Biochemist: The target is an anti-sigma factor antagonist from Lentzea, or possibly one domain of it: MHDQVPVTAVRGEIDMGTEQLIQDAVGAELAERPALLVLDLTEVGYMGSVGLNLLVCNHVRARDQGTRLAVVASGGFVRRALVLSGVDNLLELHHDLESALRSG

The starting design is a 79-residue minibinder: SREAAERAADRVFEAFAASPDWVRSPDGDSLERDRPVTIGGRVYDRVHTRLRRDDGRLVPELRDEDGNLLRRIILVALN

A model of the two together, with the target as the first chain:
């Protein structure tokens, strides 16, 4: 079944207080083993190092189970953090949701 | 579609509910838990989280022991 693409969108901050909530939501979607999962971070205003770890770990999990993980970061803090850490080189990163959905 | 988003949000909500860390409210519309959390370098010994469903969204709110709002995020499952 691959008629619809799950999209997890987050608004707010990704830090030690919120990371587990976000991981649990992403994990619930990954458990369905979709062909593509989109993680939309366009409305995230802050992402600490725990957020970078969250993205790396889910990249690995998705790859290992055969799910393509696409991450949306339109700019701002999150995209700069990804580029500065080099994590952008690991991820399938898009500027907007339409691009992520079209590439599937 | 809105219906698909609501079903996805319900699926995610029930995934949270399956964890022993969360207690379902008496009305069934929210989940609650308490745990220590570090936010912005400050350790909070007990943070109360209430996660509710709202029109296809999941809205966790984190509060300290005095009831002050520390974080509010919105999780949206879209199709």

How does it sit?

Structural biologist: Every structure and outcome here is a computational prediction, with no assay behind it. The binder's sixth strand runs alongside a target strand, its Ile74 and Val76 making backbone hydrogen bonds with the target's Arg11 and Ala9. The binder's first helix lies against a target helix, and its sheet covers the target loop around Gly17.

Biochemist: The first step is L78K, on the sixth strand, where leucine only grazes the target's Val5 and Val7. Is the binder predicted to be weaker?

Structural biologist: No, much stronger, and this becomes the current lead. Lys78 makes a backbone hydrogen bond with the target's Val7, which probably extends the strand pairing. Why lysine encourages that bond isn't evident from the contacts.

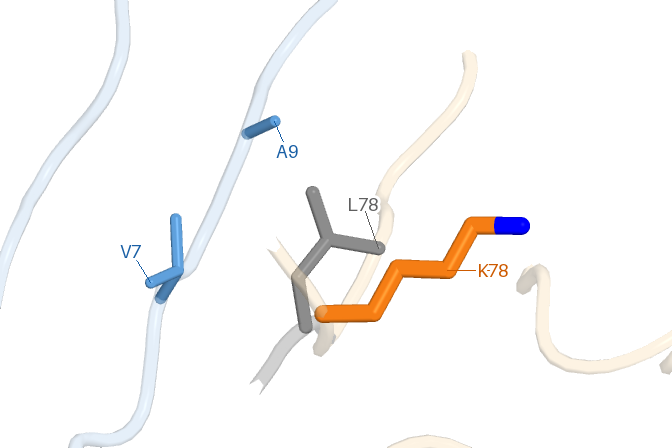
L78K near the target's Val7 and Ala9, with the old side chain gray, the new one orange and target residues blue. In every panel, a dashed line is a polar contact in that particular model; a bond that most other predictions lack is treated as absent in the text.

Biochemist: On the same strand, Arg71 touches the target's Glu13 and Thr18 and forms a salt bridge with Asp15. Where do predictions put R71F: stronger, weaker or unchanged?

Structural biologist: Far weaker than the current lead. The binder no longer finds a reliable placement. Phenylalanine has no charge to offer this acidic loop, which likely explains the loss.

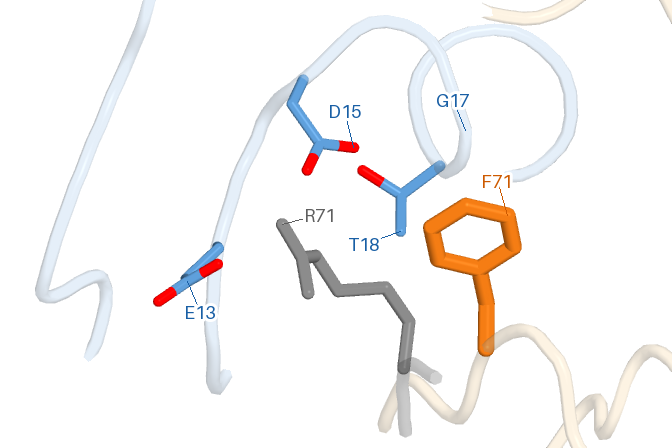
R71F with the target's Glu13, Asp15 and Thr18.

Biochemist: Leu75, midway along that strand, rests against the target's Val10 and Ile22. Is the predicted effect of L75Y on affinity positive, negative or null?

Structural biologist: Strongly negative. Tyrosine hydrogen-bonds to the target's Thr8 and Glu29 and touches Thr8 and Ala25, but gives up leucine's partners, while the binder's Ile73 loses the target's Leu21. The new polar bonds apparently can't repay the lost hydrophobic fit.

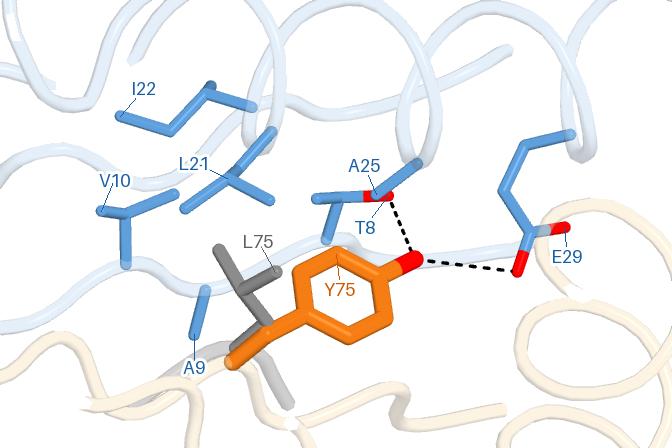
L75Y among the target's Thr8, Val10, Ile22, Ala25 and Glu29.

Biochemist: Further along, Ala77 just brushes the target's Val7 and Glu29. Does A77L improve the modelled fit?

Structural biologist: Yes, predicted binding improves greatly, and A77L joins L78K in the current lead. Leucine settles against the target's Thr8, probably filling space that alanine's methyl group can't reach.

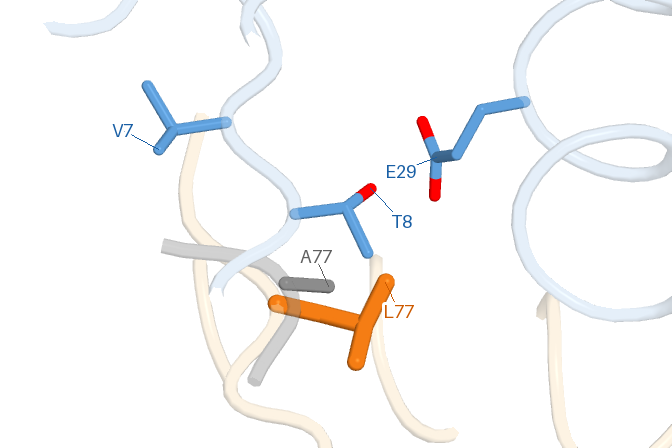
A77L beside the target's Val7, Thr8 and Glu29.

Biochemist: The binder's Arg11, in the first helix, forms a salt bridge with the target's Glu29 and touches Glu32. Is R11Y expected to weaken binding?

Structural biologist: Yes, it comes out weaker. Tyrosine contacts the target's Ala28 and Glu32, hydrogen-bonding to the former's backbone and to the latter. The salt bridge is gone, though, and this acidic patch seems to prefer a positive charge.

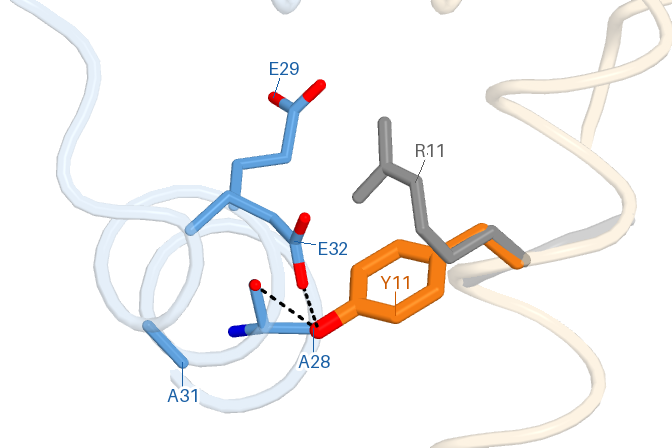
R11Y facing the target's Ala28, Glu29 and Glu32.

Biochemist: Arg33, on the first strand, only skims the target's Leu21. Does R33I compute as stronger, weaker or the same?

Structural biologist: Weaker. Isoleucine keeps no lasting hold on the target. So little contact is lost that the interface doesn't really explain the result.

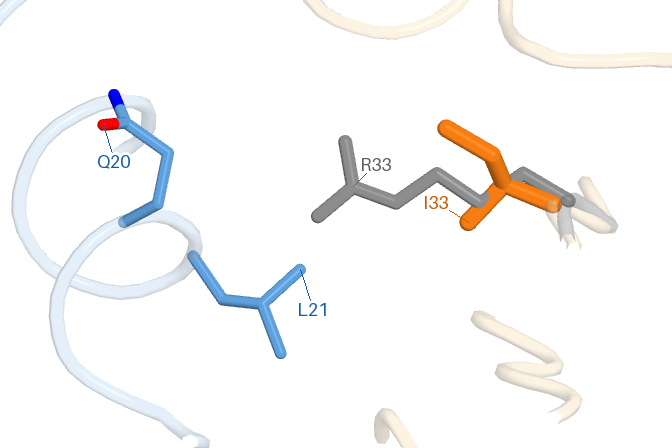
R33I near the target's Gln20 and Leu21.

Biochemist: R71P returns to the arginine that meets the target's Glu13, Asp15 and Thr18. Is the predicted effect positive, negative or null?

Structural biologist: Strongly negative, with no dependable bound arrangement emerging. Proline may distort the strand, but since phenylalanine also fares badly, the simplest shared explanation is the missing salt bridge to the target's Asp15.

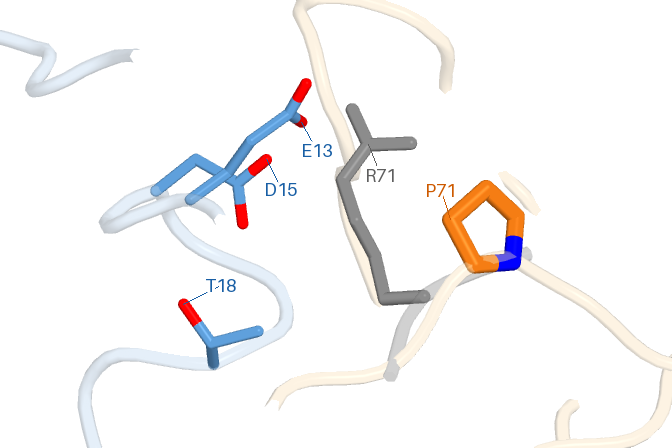
R71P with the target's Glu13, Asp15 and Thr18.

Biochemist: Phe16, in the first helix, lies across the target's Leu21, Asp24 and Ala25. Does F16L make a better match in the model?

Structural biologist: No, predicted binding worsens sharply. Leucine retains only the target's Asp24. Although still hydrophobic, it seems too small to span the helix face as the ring does.

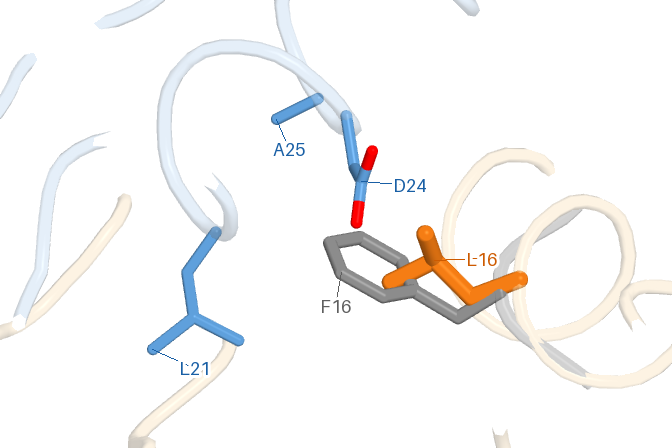
F16L against the target's Leu21, Asp24 and Ala25.

Biochemist: Val37, on the second strand, sits against the target's Gly17. Is V37T predicted to make a weaker binder?

Structural biologist: No, binding is about unchanged, and the current lead keeps valine. Threonine touches the glycine more lightly, but its similar branched shape may be enough here.

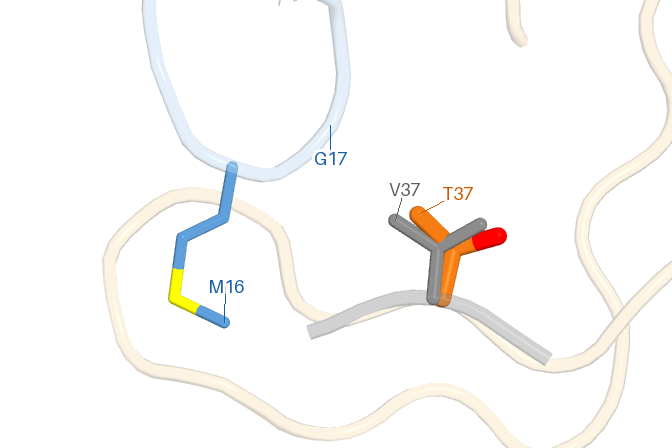
V37T beside the target's Met16 and Gly17.

Biochemist: Ile73, on the sixth strand, nestles against the target's Thr18 and Ile22. Is the prediction for I73R stronger, weaker or no change?

Structural biologist: Much weaker, and the model can't settle on how the two proteins meet. Arginine probably forces a long, charged side chain into a sheltered spot suited to a compact hydrophobic one.

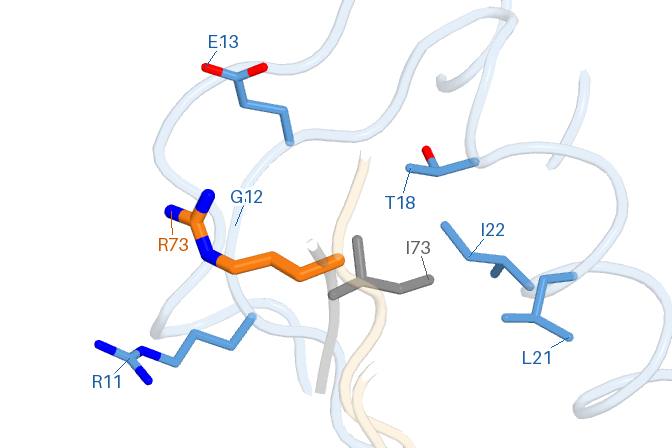
I73R among the target's Gly12, Glu13, Thr18 and Ile22.

Biochemist: Trp22, in a binder loop, leans on the target's Leu21. Which way does W22L move predicted affinity, if at all?

Structural biologist: Down. Leucine makes no consistent contact with the target, presumably lacking tryptophan's reach. The binder's Arg11 gains a salt bridge with the target's Glu32, but that doesn't compensate.

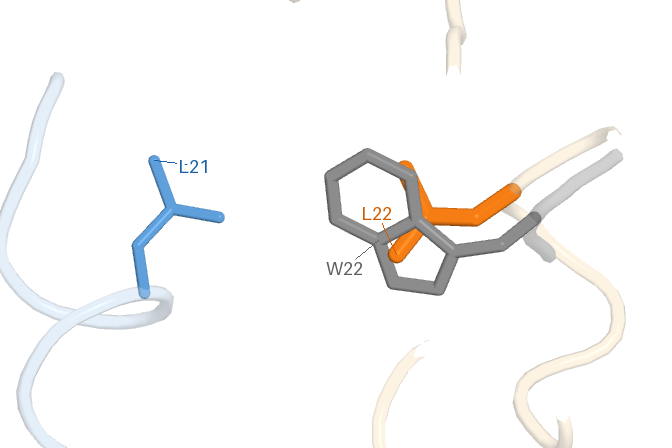
W22L near the target's Leu21.

Biochemist: Lys78 touches the target's Val7 and hydrogen-bonds to it through the backbone. Does K78R improve the computed fit?

Structural biologist: No, predicted binding is essentially unchanged, so lysine stays. Arginine keeps both interactions, which suggests that either long, basic side chain serves where leucine does poorly.

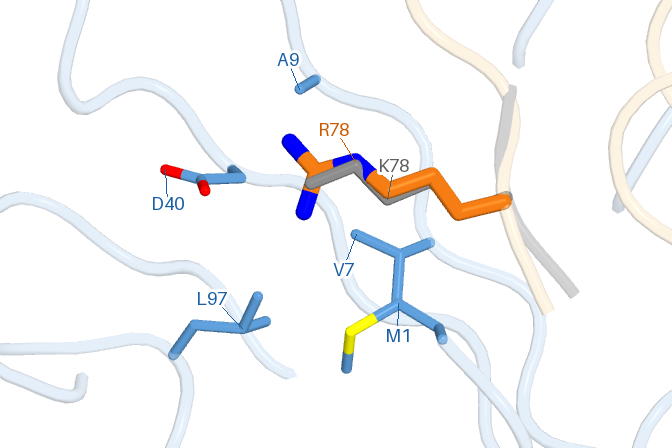
K78R with the target's Val7, Ala9, Asp40 and Leu97.

Biochemist: Gly56 sits in a binder loop and has no regular contact with the target. Is G56N expected to weaken binding?

Structural biologist: No, it comes out stronger, and the current lead takes it on. Asparagine doesn't engage the target either, so the contacts offer no explanation. It may steady the binder's own loop, but that is a guess.

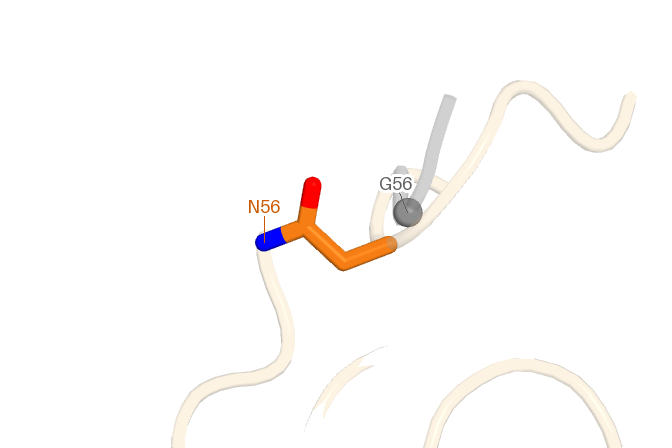
G56N, with no target residue close enough to be drawn.

Biochemist: Ile74, on the sixth strand, lies against the target's Arg11 and shares a backbone hydrogen bond with it. Is I74V predicted to be stronger, weaker or the same?

Structural biologist: About the same, so isoleucine remains. Valine preserves both interactions, and the binder's Ile39 picks up the target's Gly17. Both side chains favor strands, and the extra carbon seems dispensable.

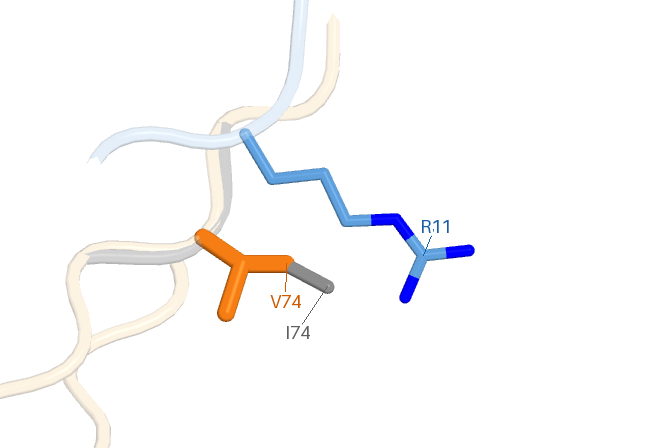
I74V beside the target's Arg11.

Biochemist: Nearby, Val76 makes a backbone hydrogen bond with the target's Ala9. Is the computed effect of V76I positive, negative or null?

Structural biologist: Roughly null, and valine stays. Isoleucine keeps the bond and also rests against that alanine, while the binder's Ile73 trades the target's Glu13 for Leu21 and Ile22. The backbone pairing probably matters more than the added bulk.

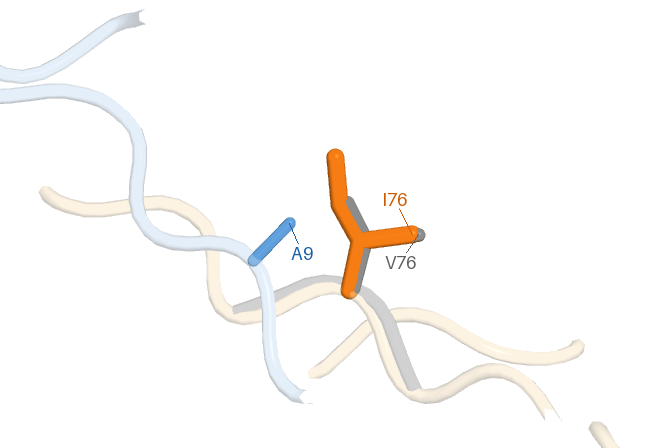
V76I beside the target's Ala9.

Biochemist: Leu77 now lies against the target's Thr8 and Glu29. Does L77P improve complementarity in the model?

Structural biologist: No, predicted binding worsens greatly. Proline only brushes the target's Val7, Thr8 and Glu29. Contacts shift elsewhere too: the binder's Val12 loses the target's Ala28, Ile73 moves from the target's loop toward its helix, and Arg71 gains a salt bridge with the target's Glu13. Like alanine, proline probably lacks the reach, and it may also kink the strand.

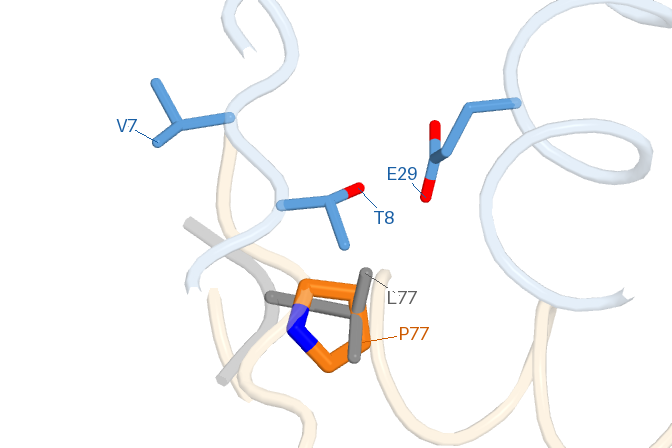
L77P beside the target's Val7, Thr8 and Glu29.

Biochemist: Which design is best overall?

Structural biologist: The one carrying L78K, A77L and G56N. It is predicted to bind far better than the start, with a confidently modelled interface. Its sequence is: SREAAERAADRVFEAFAASPDWVRSPDGDSLERDRPVTIGGRVYDRVHTRLRRDDNRLVPELRDEDGNLLRRIILVLKN

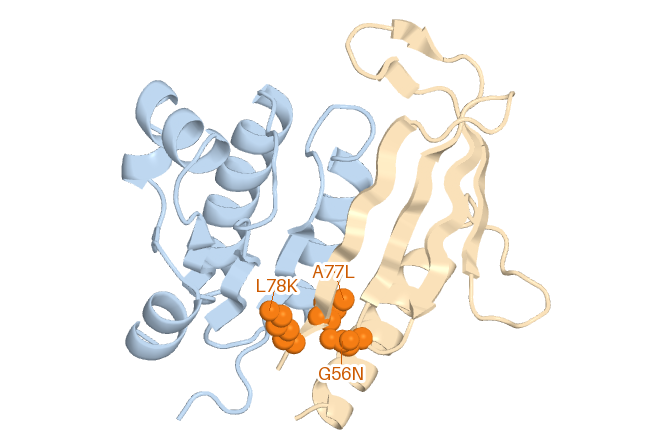
The whole final complex, with the target pale blue, the binder pale orange and the side chains changed by G56N, A77L and L78K as orange spheres.

Biochemist: So what does this target want from a binder?

Structural biologist: The predictions favor a strand whose backbone pairs with the target's Arg11, Ala9 and Val7, through binder positions 74, 76 and 78. Valine or isoleucine serves at the first two, and lysine or arginine at the third. Alternating with these, they favor aliphatic side chains: Ile73 by the target's Thr18, Leu75 on its Val10 and Leu77 on its Thr8.

Against the target's helix, they favor large aromatics, with the binder's Phe16 and Trp22 both reaching Leu21. They also favor arginines facing the acidic patches, the binder's Arg71 with Asp15 and its Arg11 with Glu29. At the margins, binder position 37 accepts valine or threonine, while Arg33 and Asn56 are preferred for unclear reasons.

They argue against shrinking those aromatics, removing those charges, putting arginine at 73 or proline in the pairing strand, and trading the hydrophobic fit at 75 for tyrosine's hydrogen bonds.